Side-chain changes in a minibinder against 3-isopropylmalate dehydratase

The starting design is a 69-residue helical minibinder with no reliably modelled position on its target, 3-isopropylmalate dehydratase from Pseudomonadota (possibly just one domain of it). All structures here are computed, and every binding outcome is a prediction from a modelled interface rather than a measurement.

Target sequence: MSAKTLYEKLVESHTIRELDNEGHVLLYIDRSILNEYTSPQAFSGLRERGRTVRHPDTFLLNIDHVNPTRSQRDDLMTDPGGQLQVDYFRENAADFDITLFDVLDPRQGIEHVVAHEQGLVMPGMVIAAGDSHTTTYGAFGALGFGIGTSEIEHLLATQTLVYRKLKTMRVSVQGELPFACSAKDIVLELLERIGADGATGYAIEFVGEAISALSVEGRMTLCNMAVEAGGAWCYYCAG

Starting binder: SSEEAIEKAKENGEFLAELMKAMGASEEQADERLDVLERILEALEEEGSEDDVEEQEAKIEAYKEAASQ

Modelled complex:
């Protein structure tokens, strides 16, 4: 039988307790990236219940959905609702002692790019983010997944989430890629074999000589495109 | 905890250290991973069983040993 996948090992290493026989666990979350659009109710809930953030240093508040054009960044918002979200986000960062990448912060940007460039994504991590591109963290040896508004308060207060374990799918790519082929071609071949939704509910692990030869950028492409097959997460296992 | 469970925990700790090395992690990043393992231990002390705590302690020690190589 195959050895446990990276996915299985990462989930196992972060499981606080099993919650039922249907694959739900209480999962420890190493790091989280939140945005101004989905977080307001969670922070309001913390205040209403008199709770605090368990590990403020593990959270990053990144303004994502209301960025003006570069020429208009100093004059933040023409949408009053967007300005209120940004104002509340700043208040929350200050009140709960959480790092904020504000509108004019040079580190601000697309969540998955910012996280990698700032060293926030590291091997062995489980990362929750509000960005649908969290599957790319597999290229760095980290399990990433998206969270919605209803989950954020619990995460802030406890550092944990109720998580349903995925099935695993191992995709073996033998030999060397032909000269003109790339990581994109691997995903297109997978889609041809299993269909557009064939990996729905799966964590995909790519293995084999052709996978080992990919650059970091190639592995990021592979994991990012795994969404095309319906996969919730993917990774390359070196073993 | 059974001897088997402890050995599996040690293997997981060794795996994490080897993963860090394989992905080119710095010494600082390896230390940050250790800090996370310690925080998981803290959570297990609150929510987990004595077996869970014992297994996590074994994992941490195996991680330290493997990371130092």
């Amino acid at each position: 039988m195959s050895a446990k996948t990276l996915y299985e090992k990462l989930v196992e290493s972060h499981t606080i307790r099993e919650l039922d026989n249907e694959g739900h666990v209480l999962l420890y979350i190493d790091r989280s990236i939140l945005n101004e659009y989905t977080s307001p109710q969670a922070f309001s809930g913390l205040r209403e219940r008199g709770r605090t953030v368990r590990h403020p240093d593990t959270f990053l508040l990144n303004i994502d959905h209301v960025n003006p054009t570069r020429s208009q960044r100093d004059d933040l918002m023409t949408d009053p609702g967007g300005q209120l979200q940004v104002d509340y986000f700043r208040e929350n960062a200050a009140d709960f002692d959480i790092t904020l990448f504000d509108v004019l912060d040079p580190r601000q940007g697309i969540e998955h790019v910012v996280a990698h460039e700032q060293g926030l994504v590291m091997p062995g991590m489980v990362i929750a983010a509000g960005d649908s591109h969290t599957t790319t963290y597999g290229a760095f040896g980290a399990l990433g997944f998206g969270i919605g508004t209803s989950e954020i308060e619990h995460l802030l207060a406890t550092q944990t989430l109720v998580y349903r374990k995925l099935k695993t799918m191992r995709v073996s790519v033998q030999g060397e890629l032909p000269f003109a082929c790339s990581a994109k071609d691997i995903v297109l071949e997978l889609l041809e074999r299993i269909g557009a939704d064939g990996a729905t509910g799966y964590a995909i692990e790519f293995v084999g000589e052709a996978i080992s030869a990919l650059s970091v950028e190639g592995r990021m492409t592979l994991c990012n495109m795994a969404v095309e097959a319906g996969g919730a997460w993917c990774y390359y296992c070196a073993g | 905890s059974s001897e088997e469970a402890i050995e599996k925990a040690k293997e997981n700790g060794e795996f994490l250290a080897e993963l860090m090395k394989a992905m080119g992690a710095s010494e600082e990043q390896a230390d940050e991973r250790l800090d996370v393992l310690e925080r998981i231990l803290e959570a297990l002390e609150e929510e987990g069983s004595e077996d869970d705590v014992e297994e996590q302690e074994a994992k941490i020690e195996a991680y330290k040993e493997a990371a130092s190589q």

Each mutant is compared with the parent sequence, meaning the best design so far. Changes are always in the binder.

1. Predicted binding after N12Q, in helix 1, remains comparable. The amide side chain gets slightly longer, but neither version settles on the target, so there are no contacts to compare. Asn12 stays.

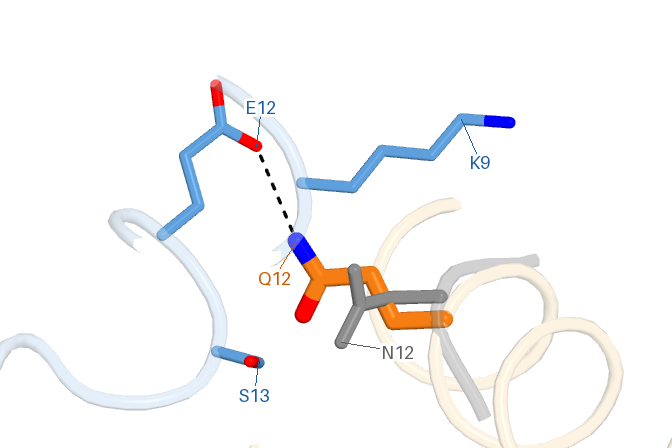
N12Q near target Lys9, Glu12 and Ser13, with the old side chain gray, the new one orange and target residues blue. In every panel, a dashed line is a polar contact in that particular model; only those that persist from model to model count as bonds in the text.

2. Next is E47Q, in helix 2, which is predicted neither to help nor to hurt. It removes a negative charge while keeping the shape, and the binder's placement is still uncertain. The parent sequence is unchanged.

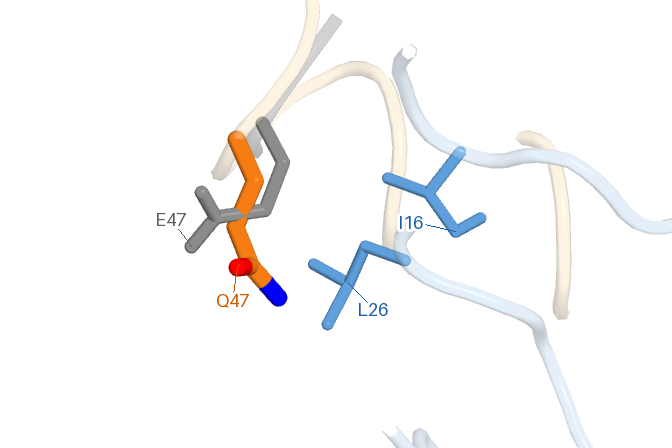
E47Q with target Ile16 and Leu26.

3. Once L19R is introduced in helix 1, the predicted interaction weakens. A hydrophobic side chain becomes a charged one, but with no dependable pose on either side, contacts cannot explain the loss. Leu19 stays.

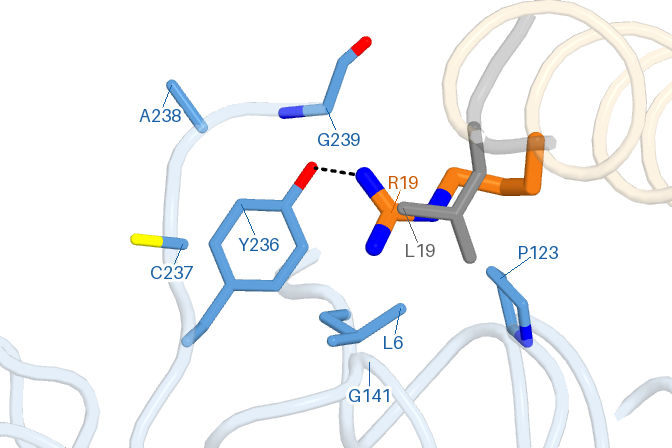
L19R with target Leu6, Pro123, Gly141 and Tyr236.

4. The predicted effect of E46V, in helix 2, is a reduction in binding. Valine lacks glutamate's charge and suits a helix less well. Either might matter, though neither design docks convincingly, and Glu46 is kept.

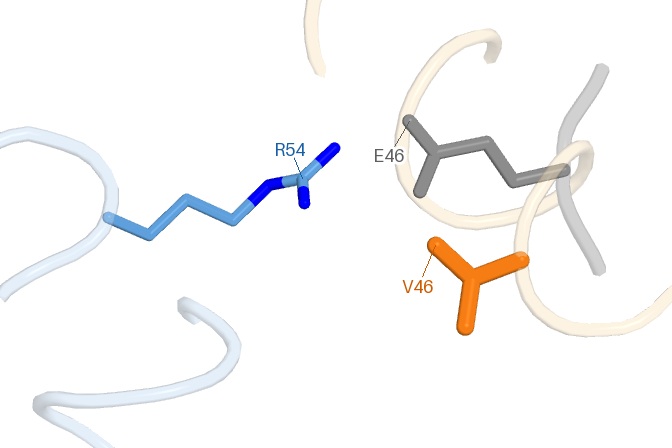
E46V with target Arg54.

5. Predicted binding after V36H, in helix 2, improves. The binder now adopts a defined pose, with His36 resting against target loop residues Asp30 and Met125. Histidine reaches farther than valine and has a polar ring, which plausibly suits a site with an acid beside a hydrophobic group. This mutant becomes the parent sequence.

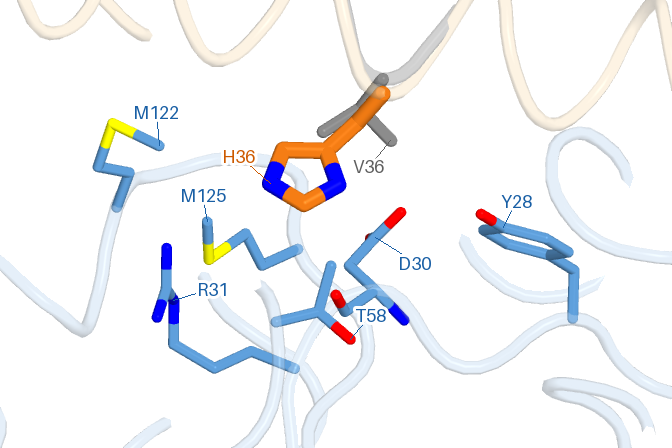
V36H with target Tyr28, Asp30, Met122 and Met125.

6. G48F, in the loop after helix 2, is predicted to hurt binding badly. Gly48 only grazes target Ile16, and with phenylalanine the defined pose is gone. The turn may need glycine's backbone freedom, or the ring may not fit. Gly48 stays.

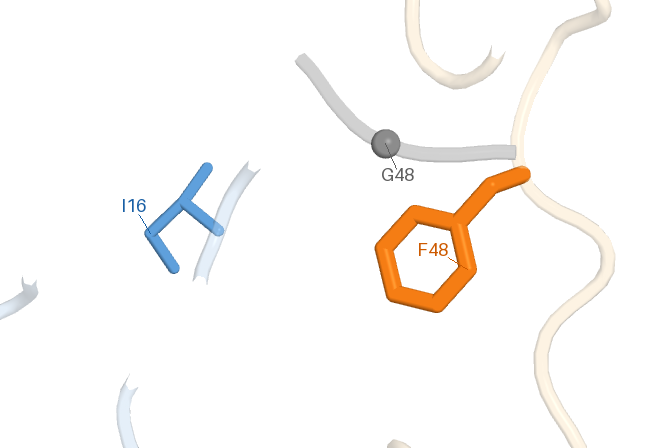
G48F laid onto the earlier design's pose, with target Ile16.

7. Once L19Y, M20I and R33N are introduced together, the predicted interaction is essentially unaltered. In helix 1, Tyr19 keeps leucine's contact with target Pro123 and adds Leu6 and Gly141, while Ile20 meets Pro123 as methionine does. In helix 2, Arg33 has a salt bridge to target Asp30 and a hydrogen bond to the Gly124 backbone, whereas Asn33 just brushes that glycine's loop. Binder Lys8 also pairs with target Glu12. Gains and losses may cancel, and nothing is carried forward.

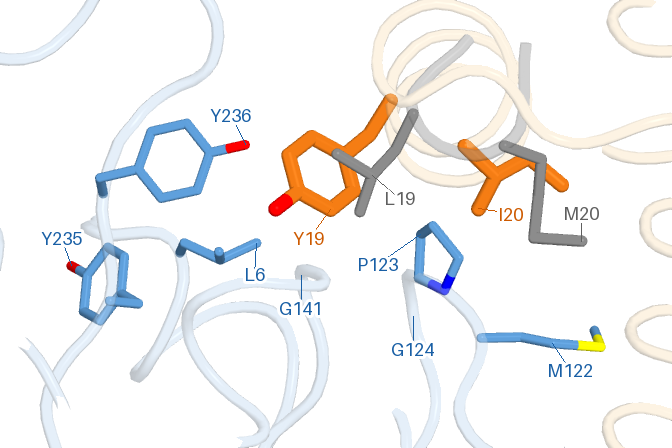
L19Y and M20I with target Leu6, Met122, Pro123 and Gly141.

8. The effect of E42Y on predicted binding is a reduction. Glu42, in helix 2, forms a salt bridge with target Arg54, which a neutral tyrosine cannot replace, and the mutant has no trustworthy pose. The lost charge pair is a likely cause, and Glu42 stays.

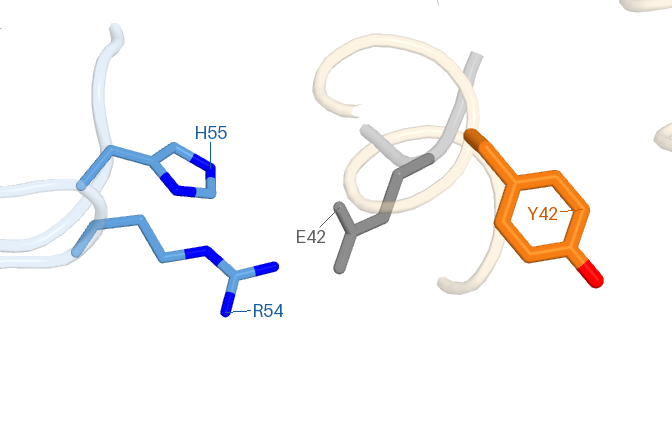
E42Y with target Arg54 and His55.

9. Predicted binding after M23F, A43P and K59R deteriorates sharply, and the binder no longer settles into place. In the parent sequence, Met23 lies against target Pro123 and Phe140, Ala43 against Ile16 and Tyr28, and Lys59 in helix 3 skims Ser13. A proline within helix 2 is the natural suspect, since it breaks backbone hydrogen bonding, but it is not tested alone. All three are dropped.

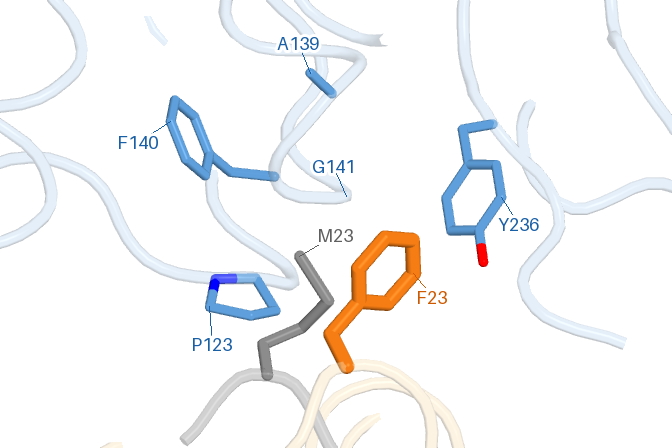
M23F with target Pro123, Phe140 and Gly141.

10. The combination K8L, E47L and G48R is predicted to hurt binding severely, leaving no clear pose. Leu8 removes a charge that sits near the like-charged target Lys4. However, Leu47 cannot keep Glu47's salt bridge to target Arg17, and the loop glycine beside target Ile16 is replaced again. The blame cannot be divided, and the parent sequence stands.

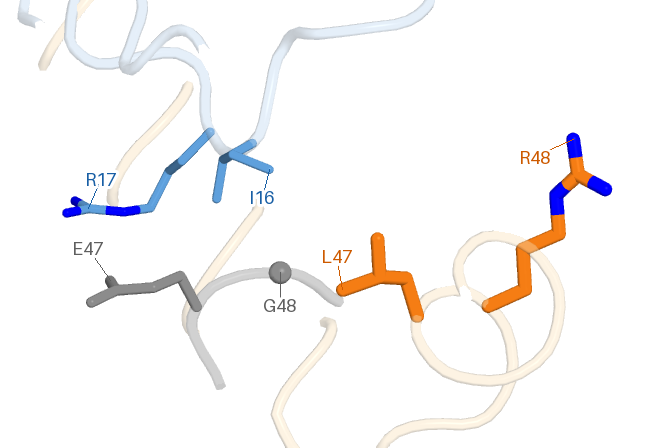
E47L and G48R laid onto the earlier design's pose, with target Ile16 and Arg17.

11. Once R33M is introduced, the predicted interaction strengthens greatly. Arginine's salt bridge to target Asp30 and hydrogen bond to the Gly124 backbone give way to methionine packing against target Met122. Burying a charge carries a cost that polar bonds do not always repay, so a flexible nonpolar chain probably suits this loop better. Met33 joins the parent sequence.

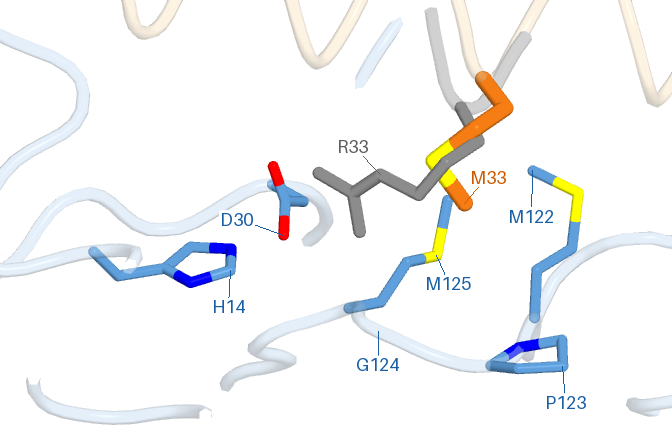
R33M with target Asp30, Met122, Gly124 and Met125.

12. The predicted effect of M33V is a reduction in binding. Valine still touches target Met122, but it is shorter and branched, so it probably fills the space less well. Binder Asp35 also ends up near target Asp57, a potentially repulsive pairing. Nonpolar character alone seems insufficient, and Met33 stays.

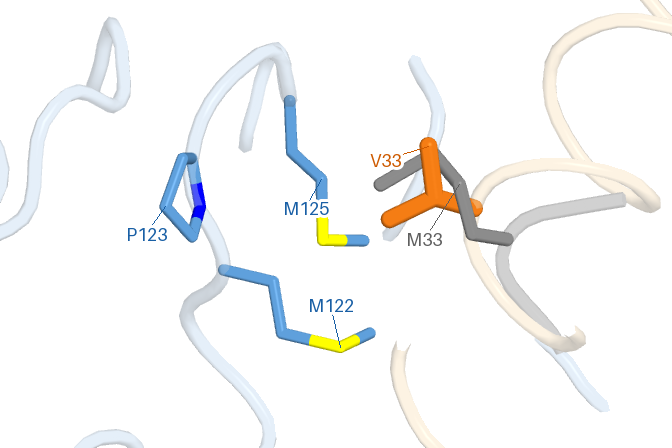
M33V with target Met122, Pro123 and Met125.

13. Predicted binding after M33W, E42R and E47I, all in helix 2, deteriorates steeply, with no stable placement. A bulky ring replaces the methionine against target Met122, and the salt bridges from Glu42 to target Arg54 and Glu47 to target Arg17 are removed. Arg42 would also bring a positive charge toward Arg54. Any of these could contribute, and none is kept.

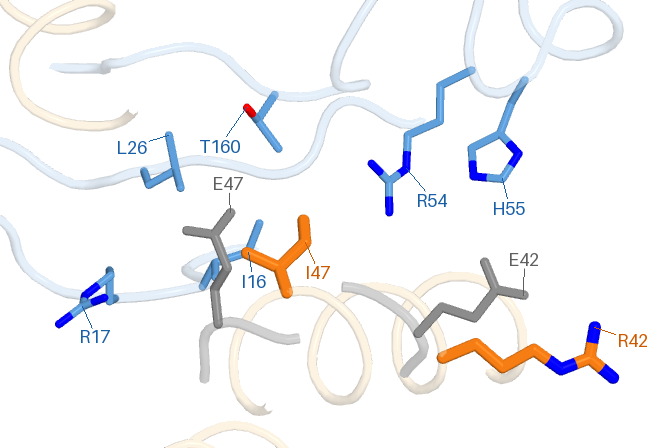
E47I and E42R with target Ile16, Arg17, Arg54 and His55.

14. Together, A5E, M23S and R39K are predicted neither to help nor to hurt. Position 5, in helix 1, makes no lasting target contact either way, and Ser23 still touches target Pro123. In helix 2, Lys39 reproduces arginine's packing on target His55 and salt bridge to Asp57. The preserved contacts fit the outcome, and the parent sequence stays.

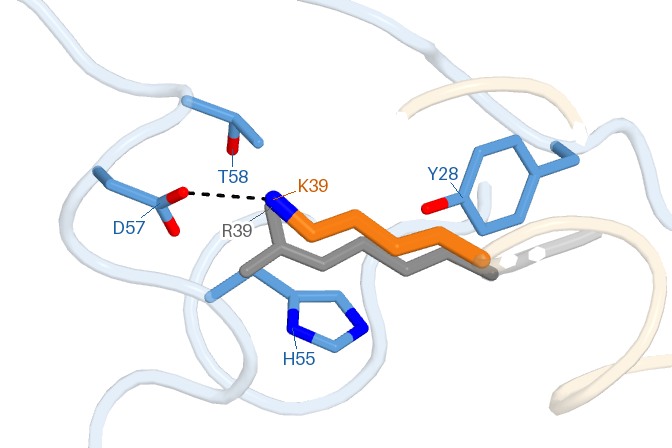
R39K with target Tyr28, His55 and Asp57.

15. Once E32Q, A43L and E47Q are introduced in helix 2, the predicted interaction strengthens. Gln32 gives up a salt bridge to target Arg31 but stays against Met122. Leu43 keeps alanine's contacts with target strand residues Ile16 and Tyr28 and also reaches Arg54. Gln47 swaps the salt bridge to target Arg17 for a hydrogen bond and leans on Ile16. Meanwhile, binder His36 leaves target Met125 and hydrogen-bonds to Asp30, and binder Asn12 engages target Ser13 and the Lys9 backbone. Fuller packing may explain the gain, though no single change can be credited. All three enter the parent sequence.

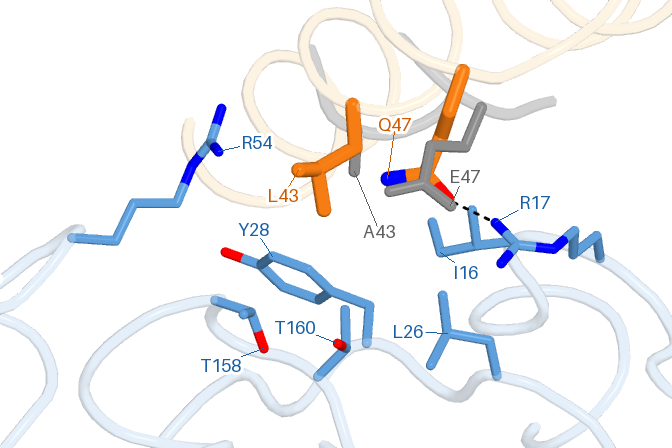
A43L and E47Q with target Ile16, Arg17, Tyr28 and Arg54.

16. The joint effect of H36K, L43D and E46S on predicted binding is a reduction. Lys36 forms a salt bridge with target Asp30 and hydrogen-bonds to His14 and the Gly124 backbone, but loses histidine's hold on Tyr28. Asp43 trades leucine's packing for hydrogen bonds to target Tyr28 and His55 and a salt bridge to Arg54, while Ser46 loses glutamate's bridge to that arginine. Binder Leu44 also leaves target Ile16. The new polar bonds apparently fail to make up for the lost packing, and the mutant is dropped.

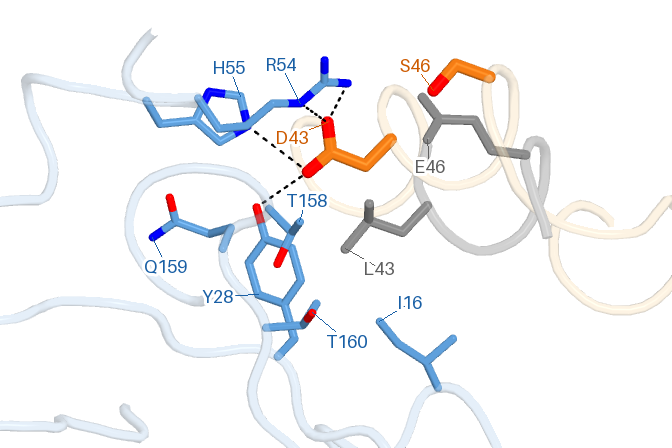
L43D and E46S with target Ile16, Tyr28, Arg54 and His55.

17. Predicted binding after R39Q deteriorates. Glutamine still packs against target Tyr28 and His55 and adds hydrogen bonds to both, but the salt bridge to Asp57 is gone. Since lysine keeps that bridge in mutant 14 with no overall loss, positive charge is probably what matters here. Arg39 stays.

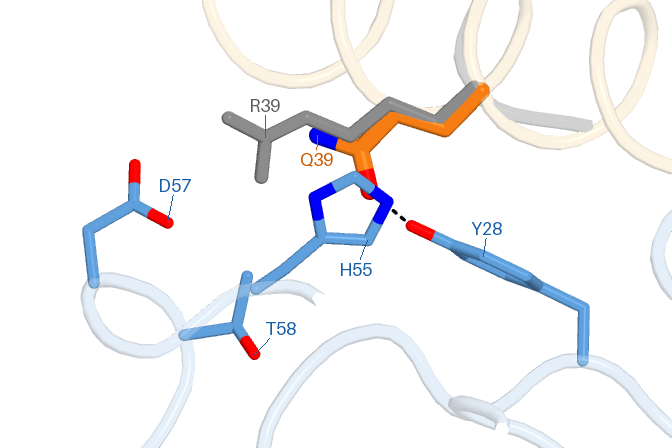
R39Q with target Tyr28, His55 and Asp57.

18. M23F on its own is predicted neither to help nor to hurt. Phenylalanine covers target Pro123, Phe140 and Gly141 as methionine does, exchanging Tyr236 for Ala238. The site seems tolerant, which points toward the other changes in mutant 9, although the parent sequence differs there. Met23 stays.

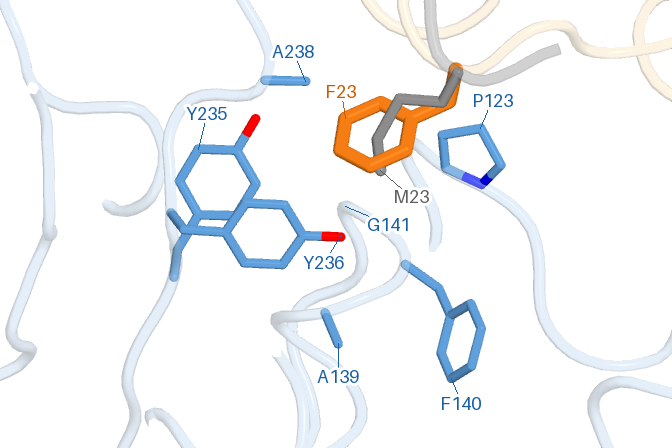
M23F with target Pro123, Phe140, Gly141, Tyr236 and Ala238.

The best design overall is mutant 15, carrying E32Q, R33M, V36H, A43L and E47Q. It has a confidently modelled interface and is predicted to bind far better than the start.

Final binder: SSEEAIEKAKENGEFLAELMKAMGASEEQADQMLDHLERILELLEEQGSEDDVEEQEAKIEAYKEAASQ

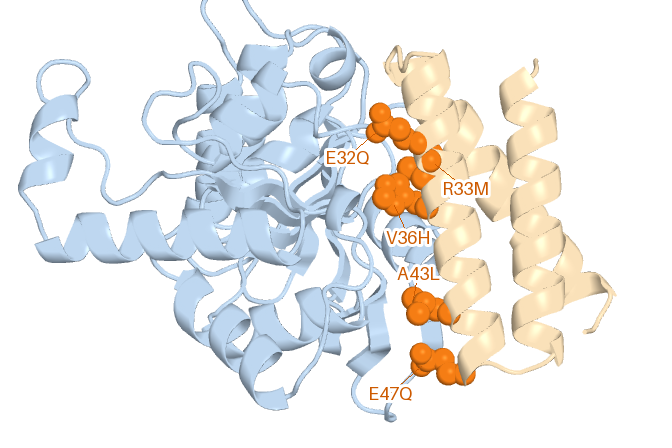
The whole final complex, with the target pale blue, the binder pale orange and side chains that differ from the start as orange spheres.

For this target, the predictions favor an interface carried largely by helix 2. The best-supported choices are a long, flexible nonpolar methionine at binder position 33 against the target's Met122 loop, histidine at 36 by target Tyr28 and Asp30, and a positive charge at 39 for target Asp57. Leu43 over target Ile16 and Tyr28, with Gln32 and Gln47, is favored as a set. Binder Ile40 and Leu44 add packing on the same strands, and acids at 42 and 46 are best retained near target Arg54.

In helix 1, the model places hydrophobic Phe15, Leu19, Met20 and Met23 across the target surface from Leu6 to Pro123, with some latitude at 19, 20 and 23. The predictions argue against arginine at 19, valine or arginine at 33, losing the charge at 39, and a bulky replacement for Gly48. Less directly, they also disfavor proline within helix 2 and trading its packing for extra polar bonds.